Client: A phenylalanine sits on a target helix beside a tyrosine and a cluster of alanines, and that patch is my site. The target is a restriction endonuclease from Microvirga sp. VF16.

Target sequence: MTGREFELYCRDILQEAGWRAALTPGSGDQGADIIAEKEDRRVVIQCKFYNGTVGNKAVQEAYAAAAFQDAPYAVVVTNSVFTKSAHQLAHKNGVLLMHHSDLPRLELIVTSGAGSR

Starting minibinder: DEEEEEDEEEDPEELLNSIKYFARVLKKLYKKMKKAGGGEEGEILLYKFSQVMEMFKENVKEYLEENDSEEAKEKIKEIEKELEEEMEQ

Structure prediction before any mutation:
């Protein structure tokens, strides 16, 4: 599975969960991979398909992208795990860290304020 | 470099692209701060600006630590100059 295929997979999960989810252009100029909307909620989602751990750079990208898109929620989604410092930065900045298996519950997570493990 | 990075190693071009992206975000946040003025909205935007500025500075530091050439320094100066010019408008 490629990084692009993972983005499509995550988009499909969000769409099945009732989100209007769209991929951003693959140029990377948007800072986020997916913009998802449900009702009046806008979520910016950064997808990281890695064999290793996901660190601070992904969290920084998601935060900045949400600021750029005027989105109240920023999410990093991965197939892997996050470093300790990524959890710390995400907590500081209100970025949600998720495994792709948590995506069906995105609406619950954003309304409750709970992050993924 | 054998330092313990928490992410995968980034090539210098990817670091530079991230720096340019953060600068673009800073420009947009600055324009929104000017429109909002003071008050609660302005304070929220200022906080967001300060956080992205920290990210920008951290990535510049990392880039220059990995690339100590005059070319790298000139690229950073150009980005900083463009950022300053946008904020003077």

Consultant: The binder lays two helices across that patch, with helix 1 against target A64 and F68 and helix 2 against target Q60 and Y63. The structures are all computed, so read every effect on binding as a prediction, not a measurement.

Client: What does N59S in binder helix 2 do?

Consultant: Predicted binding is reduced, so the starting design remains the current lead. The asparagine hydrogen-bonds to target Q60, whereas the shorter serine bonds to target K57. Binder Q51 and E54 also lose their links to target K92. New contacts with target E61 apparently do not compensate.

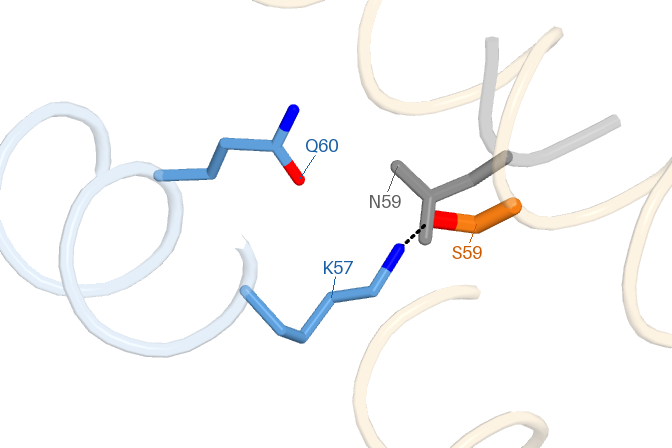
N59S near target K57 and Q60, with the old side chain gray, the new one orange and target residues blue. Here and below, any dashes link polar atoms that lie close in one sampled model; a bond that most other predictions lack is treated as absent in the text.

Client: And Q51L, in the same helix?

Consultant: It gives a predicted loss and is dropped. Leucine still rests against target Y63 but cannot make glutamine's hydrogen bond to target K92, and binder E54 loses its salt bridge to that lysine. Losing both links may be the cost in this design.

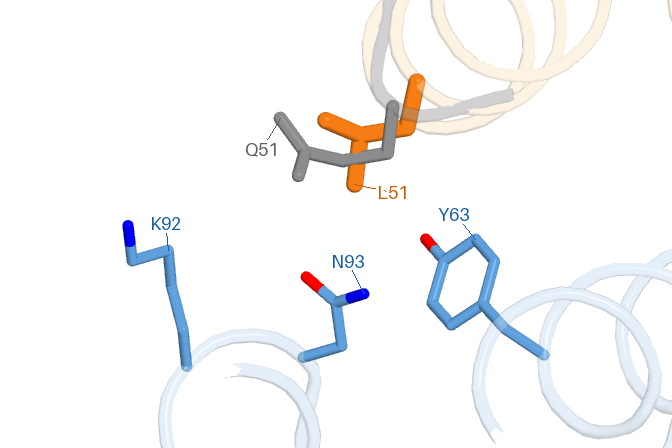
Q51L beside target Y63, K92 and N93.

Client: How about E6F+D7L+Y21W+K48F?

Consultant: That design is far less likely to bind, by the model, and is set aside. In helix 1, W21 keeps the tyrosine's contacts with target G31 and A64 and adds Q30 and A65, while binder F48 settles against target Y63. However, the two loop positions let go of target T53 and K57, and both links to target K92 disappear. No single substitution can be blamed.

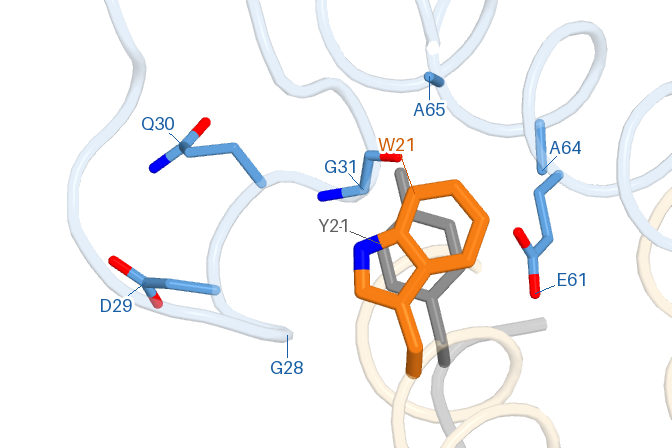
Y21W with target Q30, G31, A64 and A65.

Client: What happens with M55F in helix 2?

Consultant: Predicted affinity increases, and this becomes the current lead. Phenylalanine retains methionine's packing against target Q60 and Y63 and also reaches target L89. Binder V52 now meets target A64, and binder N59 meets target K57. The broad, rigid ring probably covers this partly hydrophobic surface better, even though binder E54 loses its salt bridge to target K92.

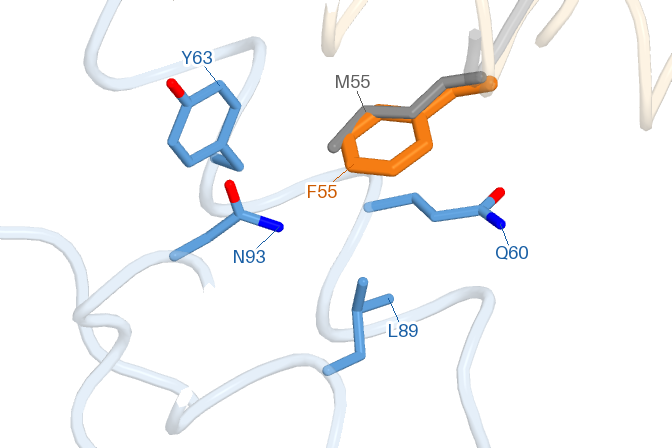
M55F among target Q60, Y63, L89 and N93.

Client: With F55 in place, what about D7A+Y21F+I44S+Y47H?

Consultant: Predicted binding is essentially unchanged, and the current lead stays. Without the hydroxyl, binder F21 still covers target Q30, G31, A64 and A65, though it misses D29. Binder H47 gives up a hydrogen bond to target N93, while binder S18 gains one to target E61. Binder A7 leaves target Y50, and position 44 has no lasting contact either way. The effects may offset one another.

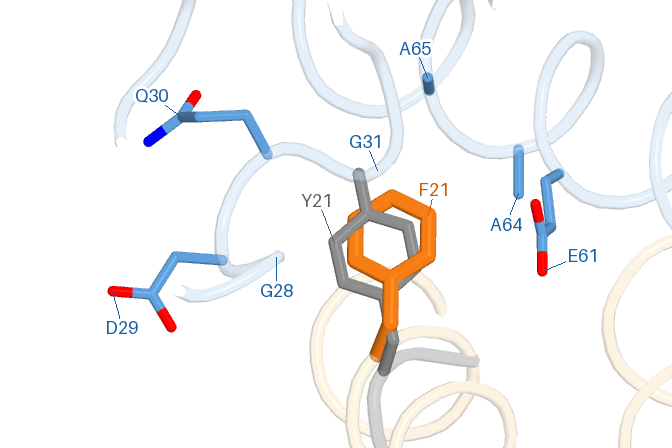
Y21F near target D29, Q30, G31, A64 and A65.

Client: What about E6D+Y21R+F55A+E58D?

Consultant: It brings a large predicted loss and is not kept. Binder R21 loses target D29, A64 and A65, and binder A55 is too small to reach target Y63 or L89. The shorter D58 no longer hydrogen-bonds to target Q60, while position 6 changes little. Removing two aromatic rings is a plausible cause, but their shares cannot be separated.

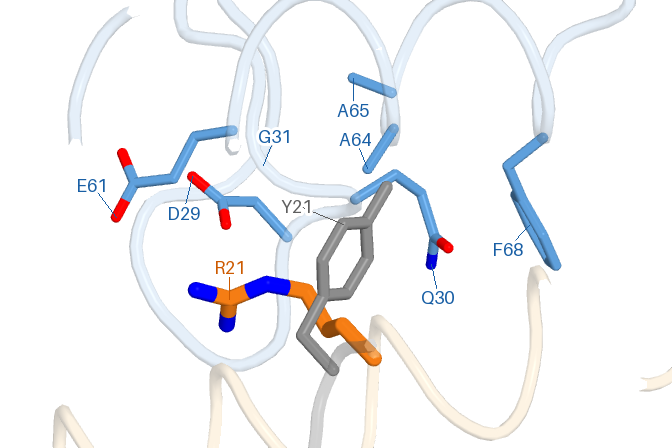
Y21R with target Q30, G31, A64 and A65.

Client: Does E6S alone matter?

Consultant: The model sees no real difference, so E6 stays. This binder loop residue only grazes target T53, and serine makes no lasting contact, so little seems to be at stake.

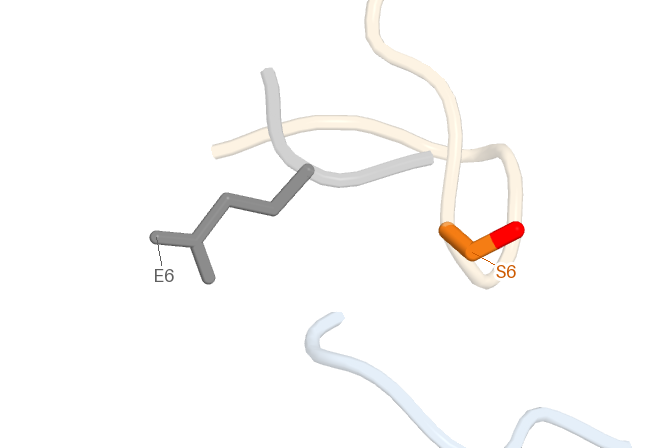
E6S, with the old binder laid onto the new pose and no target residue close enough to draw.

Client: How does E4D+E8V+Y21F+K28Y fare?

Consultant: The combination is predicted to boost binding, and all four substitutions join F55 in the current lead. In helix 1, Y28 keeps lysine's packing against target F68 and trades a hydrogen bond to that residue's backbone for packing and a hydrogen bond with target D70. Binder F21 adds target F68 to its contacts, and binder S18 and F22 engage target E61. In the binder loop, D4 only brushes the target and V8 leaves target Y50.

Two rings around target F68 could explain the gain. Still, none of the four is isolated, and Y21F also appears in an earlier design with no net effect.

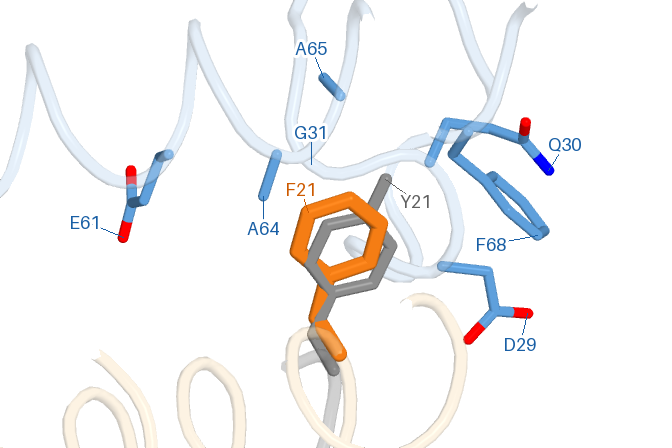
Y21F alongside target D29, Q30, G31, A64, A65 and F68.

Client: And E85A, in binder helix 3?

Consultant: Predicted affinity holds steady, and the substitution is not carried forward. Neither side chain has a stable contact with the target.

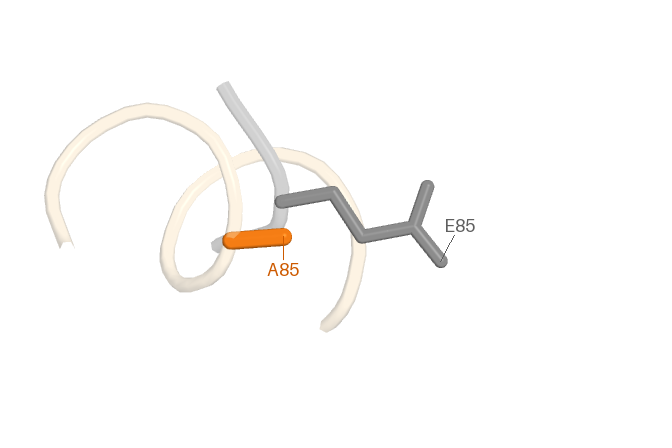
E85A, with no target residue near enough to be shown.

Client: What does S18H do in helix 1?

Consultant: It leaves predicted binding about the same, so serine remains. Histidine preserves the hydrogen bond to target E61 and adds packing there, and binder D7 picks up target G55. Extra contact does not always make a better design.

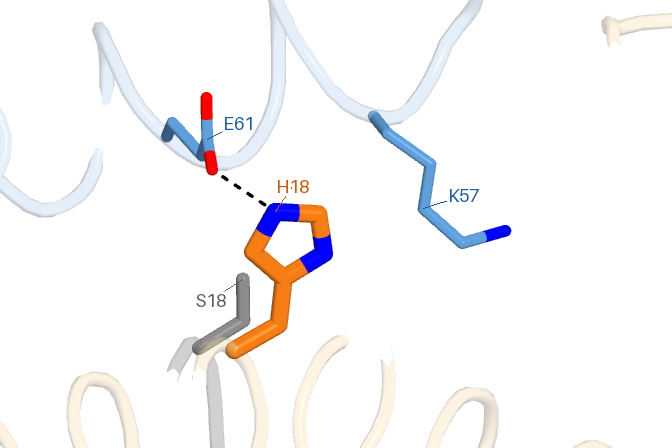
S18H beside target K57 and E61.

Client: What about E5D+E6L+S18R+F21W?

Consultant: There is no clear predicted gain or loss, and the current lead stands. Binder R18 replaces the hydrogen bond to target E61 with a salt bridge, and binder E58 forms another with target K57. Meanwhile, binder W21 keeps most of the phenylalanine's contacts but loses target A64, and binder F22 loses target E61. In the loop, D5 stays peripheral and L6 leaves target G52. The new charge pairs may balance the lost packing.

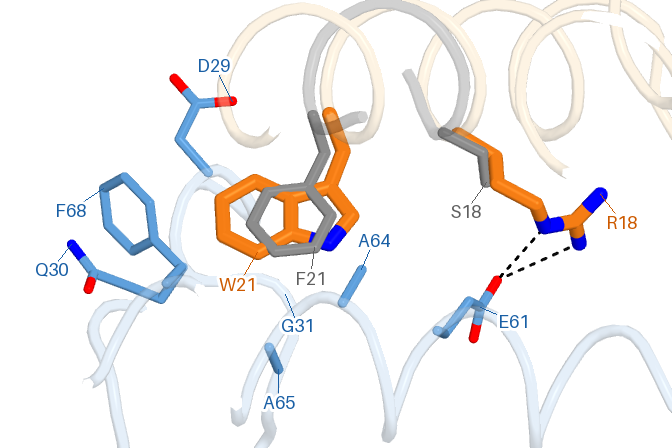
F21W and S18R with target D29, Q30, G31, E61, A64, A65 and F68.

Client: How does Q51V in helix 2 compare?

Consultant: It is about as likely to bind, by the model, and is not adopted. Valine stays against target Y63, but the hydrogen bonds from binder positions 51 and 47 to target N93 vanish, which suggests they are dispensable. The earlier Q51L removes links to target K92 instead, in a different background, and that may explain the different outcomes.

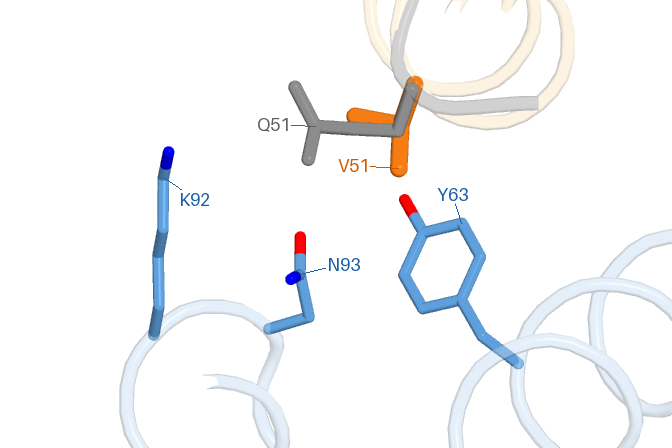
Q51V near target Y63, K92 and N93.

Client: And R24K in helix 1?

Consultant: Predicted binding is unchanged, so arginine stays. Lysine reproduces its salt bridge to target D29, its hydrogen bond to that residue's backbone and its packing against target F68. Either long, positive side chain seems to serve, and new contacts from binder E6 bring no evident benefit.

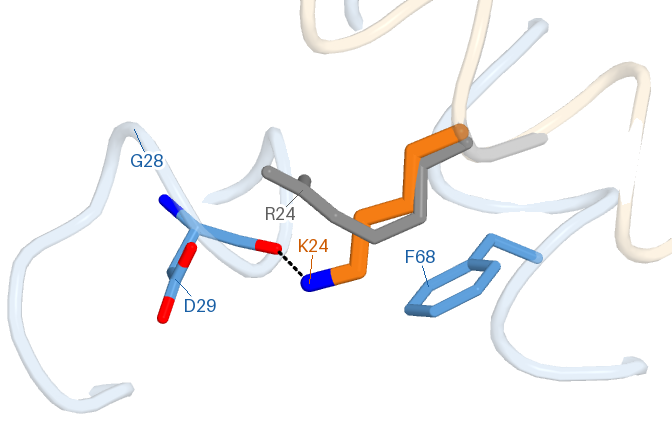
R24K with target G28, D29 and F68.

Client: What about V52I in helix 2?

Consultant: Predicted affinity hardly moves, and valine is retained. Both branched hydrophobic residues sit against target Y63 and A64, and the extra carbon finds no new partner.

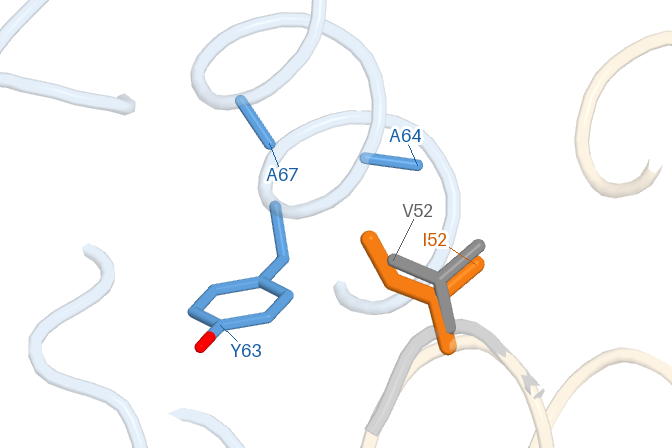
V52I beside target Y63, A64 and A67.

Client: Does K32R in helix 1 change anything?

Consultant: The prediction is neutral, so lysine remains. Both residues form a salt bridge with target D70, suggesting that either positive group suits this spot.

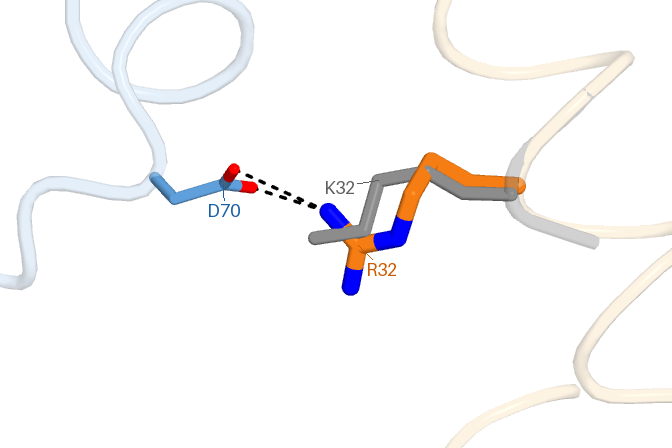
K32R next to target D70.

Client: How about D4S+V25L+Q51E+F55Q?

Consultant: This is predicted to diminish binding sharply, and it is discarded. In the current lead, binder V25 lies against target A64 and F68, binder Q51 against target Y63 and N93, and binder F55 against target Q60, Y63 and L89, while D4 is peripheral. The new design cannot be placed reliably on the target, so its contacts offer no explanation. Replacing the F55 ring with a polar amide is only one suspect.

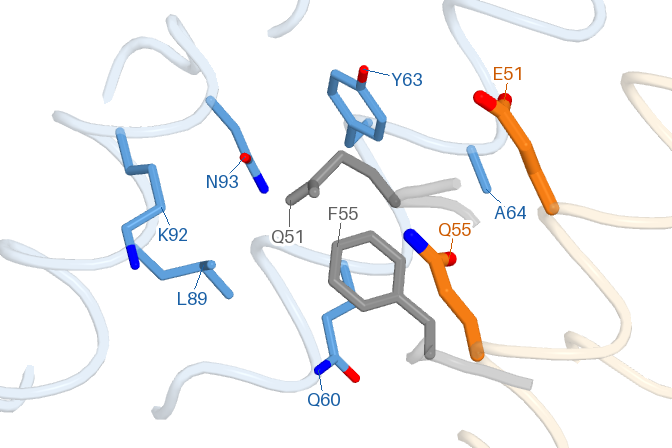
F55Q and Q51E with target Q60, Y63, L89, K92 and N93.

Client: And E6S+E10I+F21T+V25M?

Consultant: Predicted affinity decreases greatly, so the current lead stays. Binder T21 merely brushes target G28, giving up the ring's whole footprint on target D29, Q30, G31, A64, A65 and F68. Binder M25 spreads onto target G31 and A65, apparently without making up for it. Binder R24, Y28 and Y47 also lose contacts, S6 leaves target G52, and position 10 remains marginal. The missing ring is the likeliest cause, though it is not isolated.

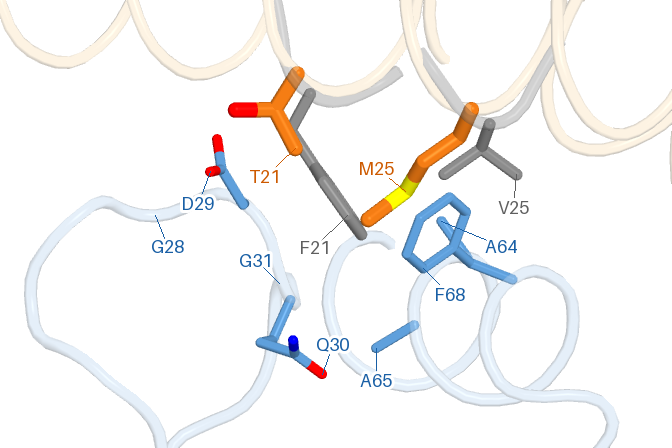
F21T and V25M among target G28, D29, Q30, G31, A64, A65 and F68.

Client: Which design comes out best overall?

Consultant: The one carrying E4D+E8V+Y21F+K28Y+M55F. Its predicted binding is greatly improved over the start, and its interface is modeled with confidence.

Final sequence: DEEDEEDVEEDPEELLNSIKFFARVLKYLYKKMKKAGGGEEGEILLYKFSQVMEFFKENVKEYLEENDSEEAKEKIKEIEKELEEEMEQ

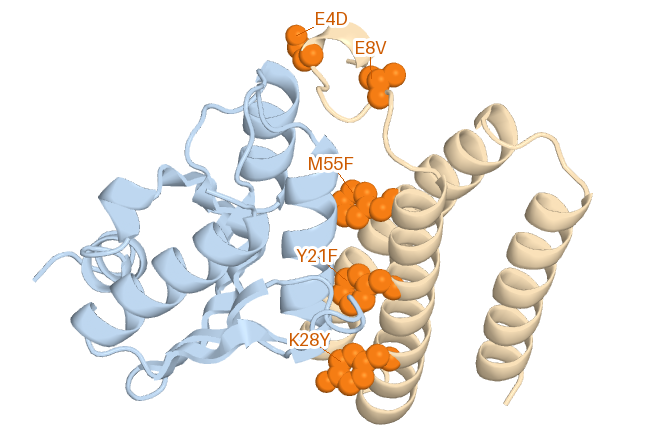
The whole final complex, with the target pale blue, the binder pale orange and side chains that differ from the start as orange spheres.

Client: So what does this target want from a binder?

Consultant: The predictions favor an aromatic and hydrophobic center spread over two helices. The clearest case is phenylalanine at binder position 55, against target Q60, Y63 and L89. They also favor a ring at binder position 21, where the target's small G31, A64 and A65 leave room for one, and tyrosine at 28 beside target F68 and D70, although that evidence comes from combined substitutions. Binder F22, V25, L29 and V52 complete the hydrophobic face, with isoleucine tolerated at 52.

Around that center, the favored design has complementary polar residues. Lysine or arginine at binder positions 24 and 32 pairs with target D29 and D70, and a hydrogen-bond donor at 18 meets target E61. Binder E58 and N59 bond to target Q60, and binder E62 pairs with target K57.

The predictions argue against N59S, against Q51L in the starting background, and above all against combinations that replace the ring at 21 or 55 with a small or polar side chain. Adding bulky hydrophobic residues wholesale also fares poorly, and single substitutions away from the main interface offer no predicted gain.